A helical minibinder against a RidA family protein

The starting design was an 86-residue minibinder that sat with its first and fourth helices against the loops of a RidA family protein from Hyphomicrobiales. Every structure and effect described here came from computational prediction, and none from measurement.

Target sequence: MSSQIPCSPARWAGDLLNVAGQLGTAKGRGLVIADGDGRESQVTAQTRQALKNVLDIVEANGLTAADVVKTTVYLVKWADYDAMHAEYTKIFPSSSDDNPPARMTMAVHELWNNALVEIDCWAYRNNKA

Starting design: DELDELLDQIIKHYAKDPEFAKELKKQAEKIRKDKDGEDDEKQMEELLRLLEKRQKKGGMSEDAQFKAKSLMQNLFFFIQYYKQNQ

Structure prediction before any mutation:
Amino acid sequence: MSSQIPCSPARWAGDLLNVAGQLGTAKGRGLVIADGDGRESQVTAQTRQALKNVLDIVEANGLTAADVVKTTVYLVKWADYDAMHAEYTKIFPSSSDDNPPARMTMAVHELWNNALVEIDCWAYRNNKA
Amino acid sequence: DELDELLDQIIKHYAKDPEFAKELKKQAEKIRKDKDGEDDEKQMEELLRLLEKRQKKGGMSEDAQFKAKSLMQNLFFFIQYYKQNQ
Repeated sequence: MSSQIPCSPARWAGDLLNVAGQLGTAKGRGLVIADGDGRESQVTAQTRQALKNVLDIVEANGLTAADVVKTTVYLVKWADYDAMHAEYTKIFPSSSDDNPPARMTMAVHELWNNALVEIDCWAYRNNKA
Repeated sequence: DELDELLDQIIKHYAKDPEFAKELKKQAEKIRKDKDGEDDEKQMEELLRLLEKRQKKGGMSEDAQFKAKSLMQNLFFFIQYYKQNQ
């Protein structure tokens, strides 16, 4: 039934919230799978879901997307960058009055569960006006 | 439910191979009838075997093969869940 995962979804370090890497999984451990066969549609669907999963954790900790200060995006194929970025900017647009998060994007050899994208973040709890 | 959704995704993925899609529908019906029954794991393992056999036959694009692998991975996780609860 319940799996014992050896990591927390997030941890506070002072006023910084560290959010563990999120895959494009829904309803447990299954990856979202888009209707189309094309790789681009799978990257789009997985990125959308991974971002949702990150933000759900941020919001469960009382913060919002505006409080995210750093993201890291892991791809398995650099050619997937444009499909990933199109979904990313819907959440973190460059034209926001709040500065978008610092971002690192990299290609890695492999991600868990045959995933195409993983995203983690740090968020900051600003206790002062 | 999540398993029903996965079964539908699997059948849809192979719609262009109607003979195989018919076989998949038969196997999915067995899984749905035996839901929470003694043979749940066995019926899902048979579905995985059918998918693996079809994958070895080939004749699908690289993107279709990738999607098939993702579907099989999701099914494998459901099977492992049932094994742990036996």

On the binder's fourth helix, Lys67, Ser70 and Leu71 gathered around target Ile33, while Phe66 lay against target Asn114 and Leu116, and Asn74 hydrogen-bonded to the backbone of target Leu31. From the first helix, Gln9 reached the backbone of target Ile33, and Lys12 formed a salt bridge with target Asp35. Each mutant was compared with its parent, the best design up to that point.

1. Modeling suggested that, with arginine in place of His13 and phenylalanine in place of Tyr81, the binder lost affinity for the target. The original residues had only grazed target Asp37 and Met1, respectively. The mutant could not be placed reliably, and such faint contacts did not explain the loss.

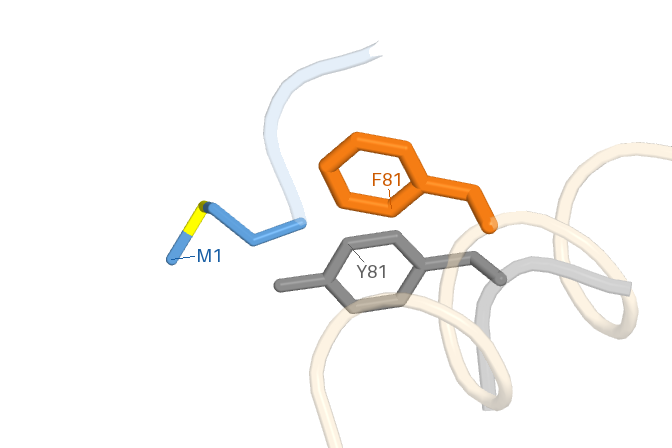
Phenylalanine in place of Tyr81 near target Met1, overlaid on the parent's pose, with the old side chain gray, the new one orange and the target blue. Only one of the repeated predictions is pictured each time, with dashes for its possible hydrogen bonds; the text goes by what most predictions agree on, which may be fewer bonds.

2. What threonine in place of Ser70 and valine in place of Asn74 did, basically, was reduce predicted binding. Ser70 had hydrogen-bonded to target Asn114, and Asn74 to the target backbone. No dependable pose emerged, but valine's side chain cannot hydrogen-bond, which may have contributed.

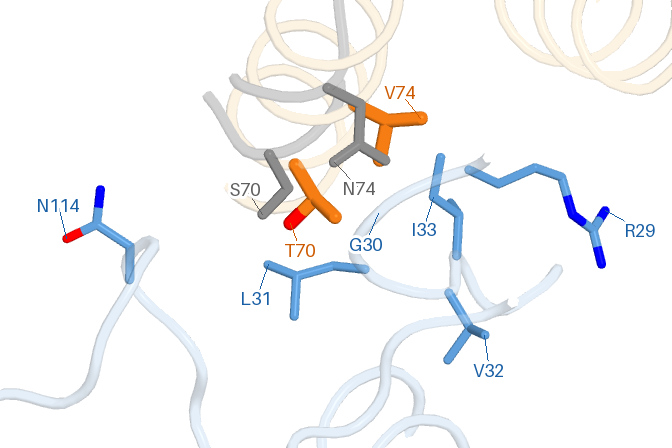
Threonine in place of Ser70 and valine in place of Asn74, with target Gly30, Leu31, Ile33 and Asn114.

3. With tyrosine in place of Asp63 and aspartate in place of Tyr81, the target was predicted to be engaged far worse than by the parent. Asp63 had rested against target Gly38, where a bulky ring may have fitted poorly. The mutant's placement was uncertain, though, and neither substitution could be singled out.

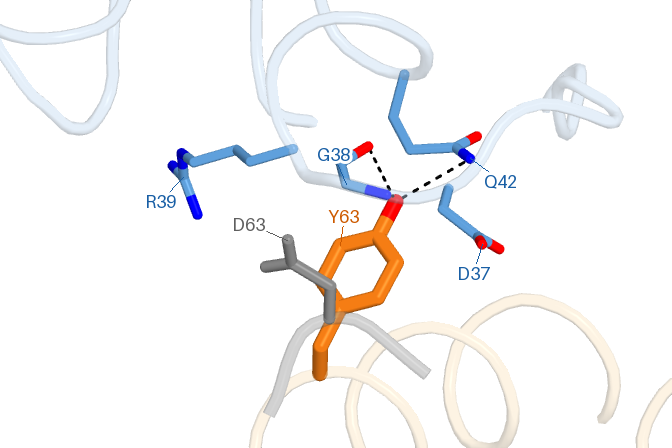
Tyrosine in place of Asp63, with target Asp37, Gly38, Arg39 and Gln42.

4. Introduced into this binder, methionines in place of Gln9 and Lys12 were a setback for predicted binding. Methionine could reproduce neither the hydrogen bond to target Ile33 nor the salt bridge to target Asp35. That was a plausible cause, although there was no trustworthy pose to confirm it.

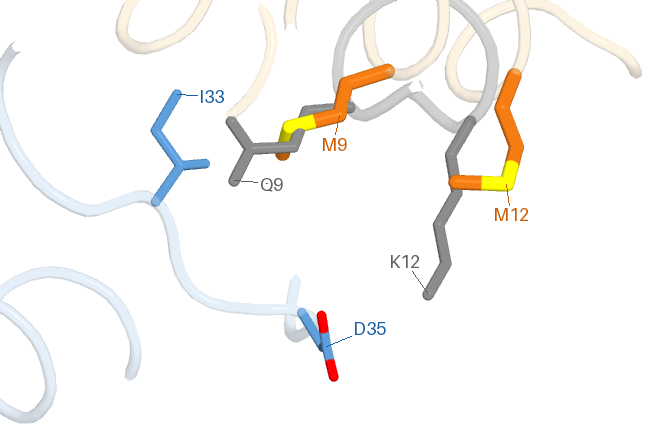
Methionines in place of Gln9 and Lys12, with target Ile33 and Asp35.

5. Modeling suggested that, with tryptophan in place of Glu2, the binder retained about the same affinity. Glutamate had brushed target Lys27 and Gly28, whereas the indole ring leaned on target Arg29. The new contact brought no clear advantage, and the parent was kept.

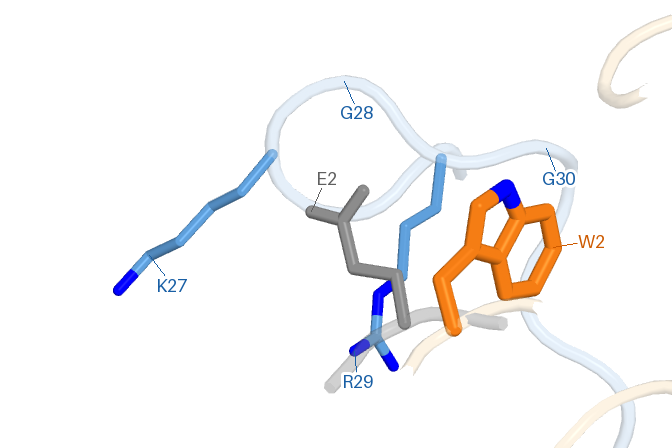
Tryptophan in place of Glu2, with target Lys27 through Gly30.

6. What tyrosine in place of Asp40 and lysine in place of Glu45 did was leave predicted binding about as it was. Both positions lay on the binder's third helix, with no lasting target contact before or after. The starting design remained the parent.

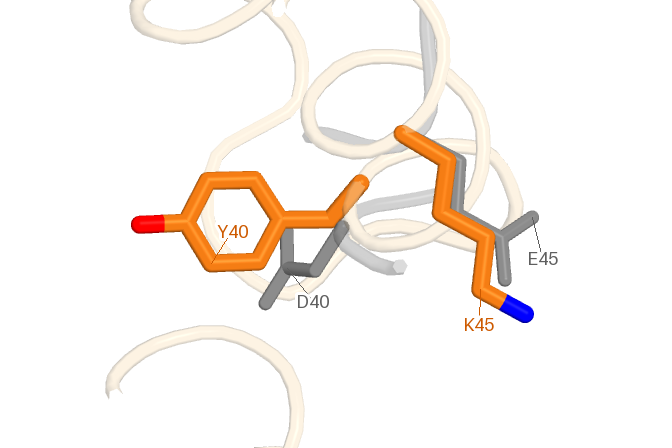
Tyrosine in place of Asp40 and lysine in place of Glu45, with no target residue close enough to show.

7. With serine in place of Ala64 and valine in place of Ser70, the modeled target was engaged better than by the parent. Ala64 had skimmed target Asp37, and its replacement found no steady partner. Val70 gave up the hydrogen bond to target Asn114 but nestled against target Leu31 as well as Ile33, a natural setting for a nonpolar side chain. Meanwhile, binder Gln73 gained hydrogen bonds to target Asn114 and the backbone of target Asn113. Both substitutions were carried forward.

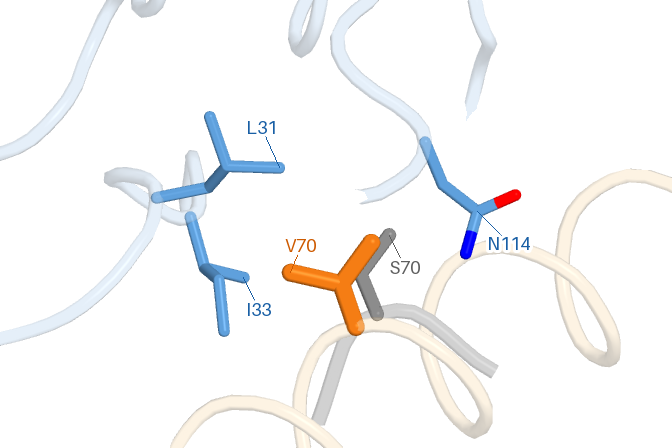
Valine in place of Ser70, with target Leu31, Ile33 and Asn114.

8. Introduced together, aspartate in place of Lys12 and asparagine in place of Gln73 were a setback for computed binding. The charge reversal removed the salt bridge to target Asp35, while the shorter Asn73 still bonded to target Asn113 and Asn114. Despite some new contacts elsewhere, binder Glu5 also lost its salt bridge to target Arg29, and binder Val70 its contact with target Leu31. The lost charge pairs seemed a likely cause, but the substitutions were not separated.

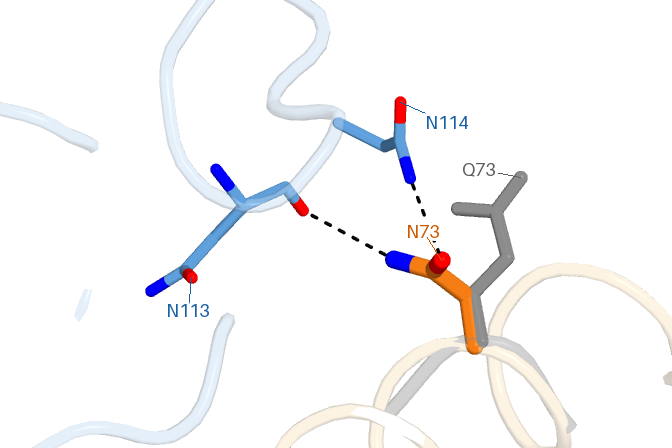
Asparagine in place of Gln73 near target Asn113 and Asn114, with the parent overlaid on the mutant's pose.

9. Modeling suggested that, with tryptophan in place of Glu2 in the current parent, the binder gained affinity. The ring again lay against target Arg29, which glutamate had hardly reached. This time binder Asp63 also settled against target Arg39 and bonded to its backbone. The value of tryptophan apparently depended on the rest of the interface, and here it was kept.

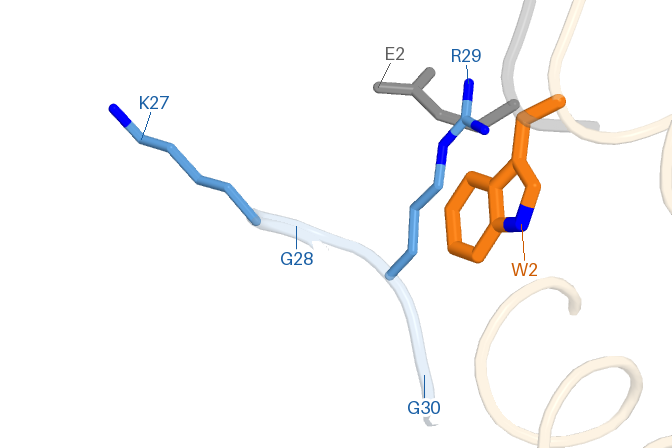
Tryptophan in place of Glu2, beside target Lys27, Gly28, Arg29 and Gly30.

10. What serine in place of Asn74 did was sharply reduce predicted binding. Asparagine had lain over target Gly30 while bonding to the backbone of target Leu31. Serine, though polar, was probably too short to do the same, and the mutant found no convincing pose.

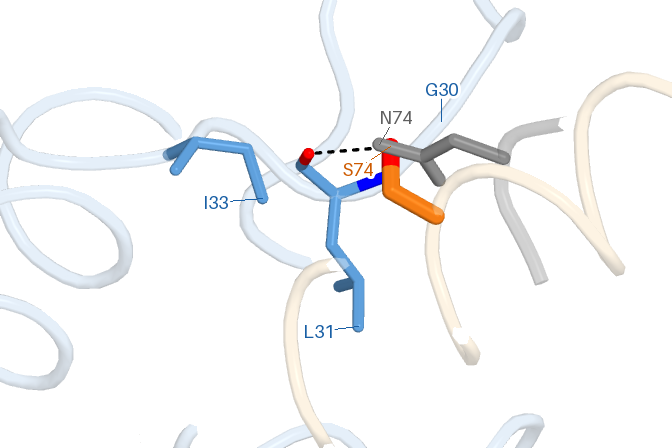
Serine in place of Asn74, with target Gly30, Leu31 and Ile33.

11. With leucine in place of Gln73, the target was expected to be engaged far worse than by the parent. The glutamine amide had hydrogen-bonded to target Asn113 and Asn114. Leucine offered bulk without those bonds, which may be why the binder could no longer be positioned reliably.

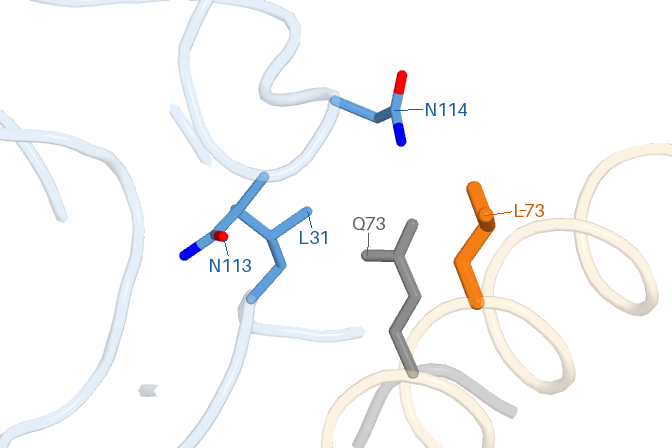
Leucine in place of Gln73, with target Leu31, Asn113 and Asn114.

12. Put back into this binder, serine in place of Val70 was a setback for predicted binding. Serine recovered its bond to target Asn114 but lost touch with target Leu31, and binder Gln73 lost its bonds to target Asn114 and the Asn113 backbone. This reversal isolated the benefit of valine, which seemed both to cover the nonpolar patch and to leave target Asn114 free for the glutamine.

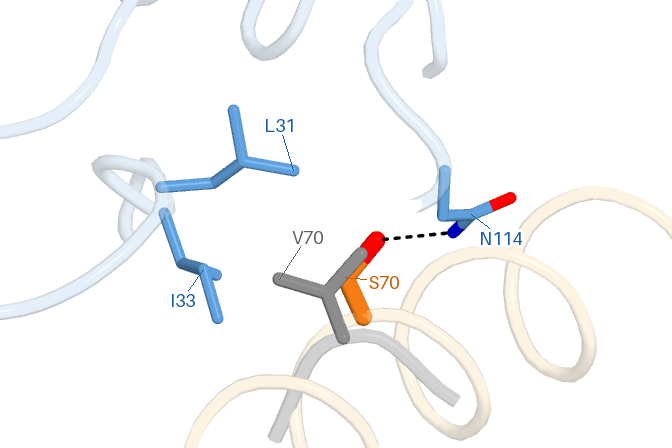
Serine in place of Val70, with target Leu31, Ile33 and Asn114.

13. Modeling suggested that, with tyrosine in place of Phe66, the binder gained affinity. In the parent, phenylalanine had rested on target Leu116. Tyrosine kept that contact, extended to target Gln42 and Asn114, and hydrogen-bonded to target Gln46 and the Asn114 backbone. The added hydroxyl apparently suited the polar rim of this site, and the mutant became the parent.

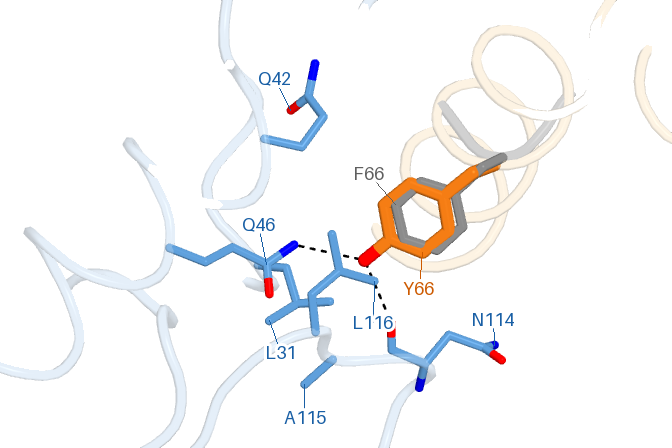
Tyrosine in place of Phe66, with target Gln42, Gln46, Asn114 and Leu116.

14. What glutamate in place of Trp2 and lysine in place of His13 did was greatly reduce computed binding. Target Arg29 lost both the tryptophan ring and its salt bridge with binder Glu5, and binder Asp63 let go of target Arg39, although other contacts formed. Position 13 merely traded a glancing contact with target Asp37 for one with Asp35. The contacts pointed toward the missing tryptophan, without excluding a role for lysine.

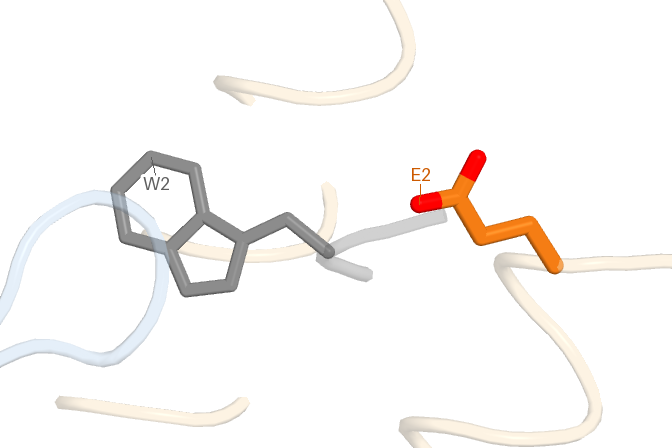
Glutamate in place of Trp2, with the parent overlaid on the mutant's pose and no target residue near enough to draw.

15. With histidine in place of Asp63, the modeled target was engaged worse than by the parent. Histidine still lay against target Gly38 and Arg39, but the hydrogen bond to the Arg39 backbone was gone. A small carboxylate probably suited this spot better than a ring, consistent with the earlier mutant carrying tyrosine here.

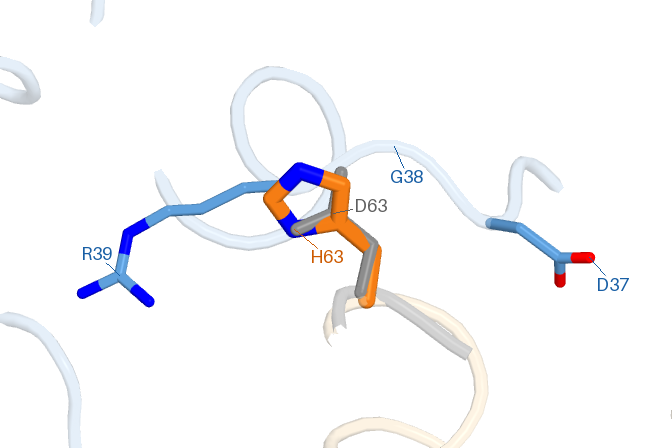
Histidine in place of Asp63, with target Asp37, Gly38 and Arg39.

16. Introduced into this binder, tyrosine in place of Asn74 was a large setback for predicted binding. No reliable pose was obtained, and the ring was presumably too big for asparagine's place against target Gly30 and Leu31. Together with the serine and valine mutants, this suggested a need for both the size and the amide of asparagine.

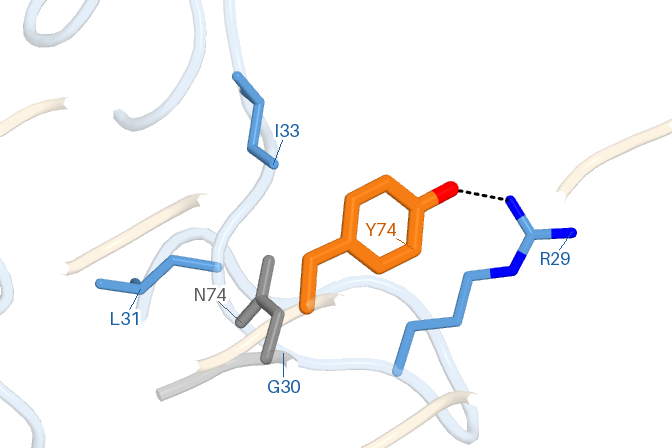
Tyrosine in place of Asn74, with target Arg29, Gly30, Leu31 and Ile33.

17. Modeling suggested that, with valine in place of Lys67 and isoleucine in place of Phe77, the binder gained affinity. Lysine had touched target Ile33, bonded to the backbone of Ala34 through Gly36 and paired with Asp37, whereas valine simply sat against target Asp37 and Gln42. Phenylalanine had covered target Met1, Gly28 and Arg29, while isoleucine only grazed Gly28 and Gly30. Target Asp37 gained a hydrogen bond from binder His13 and contact with binder Asp63, perhaps in compensation, but the contacts did not fully explain the gain. Both substitutions were carried forward.

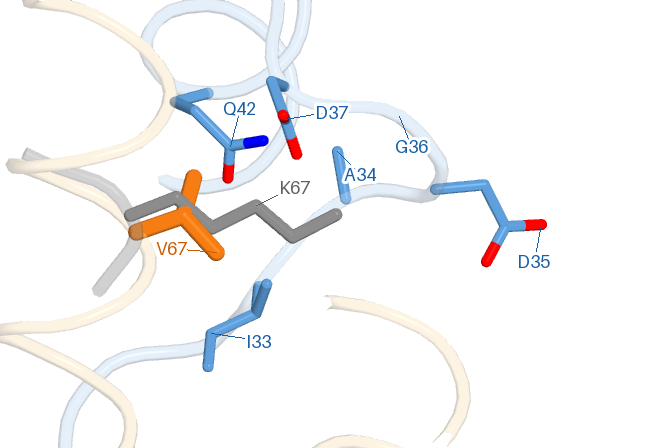
Valine in place of Lys67, with target Ile33 through Asp37 and Gln42.

18. What glutamate in place of Asp39 did, basically, was leave predicted binding unchanged. This binder loop position kept its charge and made no sustained target contact in either form, so the parent stayed.

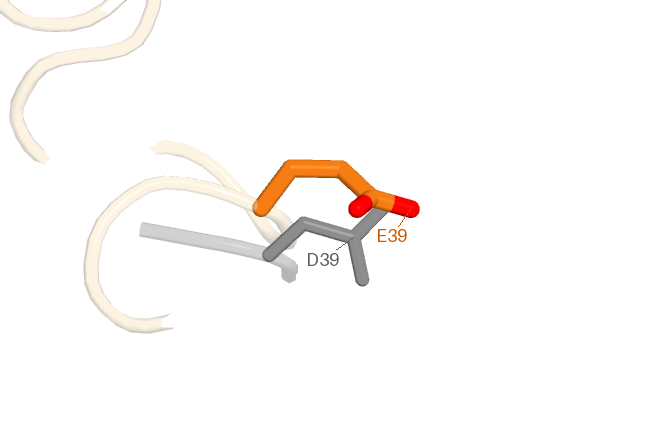
Glutamate in place of Asp39, with no target residue close enough to show.

The best design overall was mutant 17, predicted to bind far better than the start, with a confidently modeled interface. It carried Trp2, Ser64, Tyr66, Val67, Val70 and Ile77.

Final design: DWLDELLDQIIKHYAKDPEFAKELKKQAEKIRKDKDGEDDEKQMEELLRLLEKRQKKGGMSEDSQYVAKVLMQNLFIFIQYYKQNQ

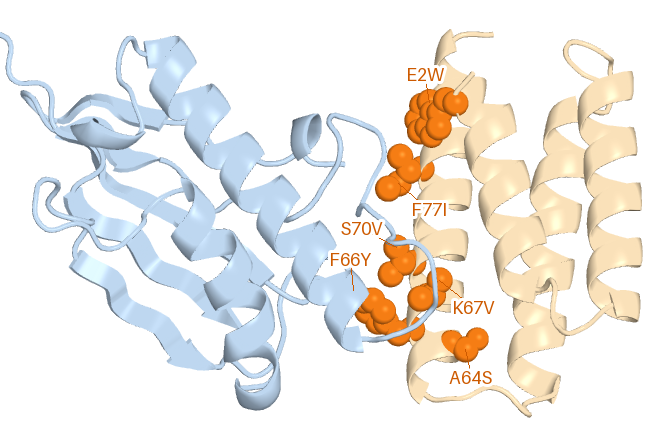
The final complex, with the target pale blue, the binder pale orange and the substituted side chains as orange spheres.

What the predictions favored was a fourth helix combining nonpolar contact with well-placed hydrogen bonds. Binder Val70 and Leu71 covered the patch around target Ile33. The amides of binder Gln73 and Asn74 held target Asn113, Asn114 and Leu31, while binder Tyr66 supplied a ring for target Leu116 and a hydroxyl for its polar neighbors. A small acid at binder position 63 suited the backbone of target Arg39. On the first helix, the predictions favored aromatic Trp2 and acidic Glu5 beside target Arg29, and positive Lys12 opposite target Asp35. Binder Val67 and Ile77 were supported only as a pair. The predictions argued against replacing Asn74, making position 73 nonpolar, returning serine to 70, putting a ring at 63 or, less certainly, removing the positive charge at 12. The substitutions made entirely away from the interface offered no predicted gain.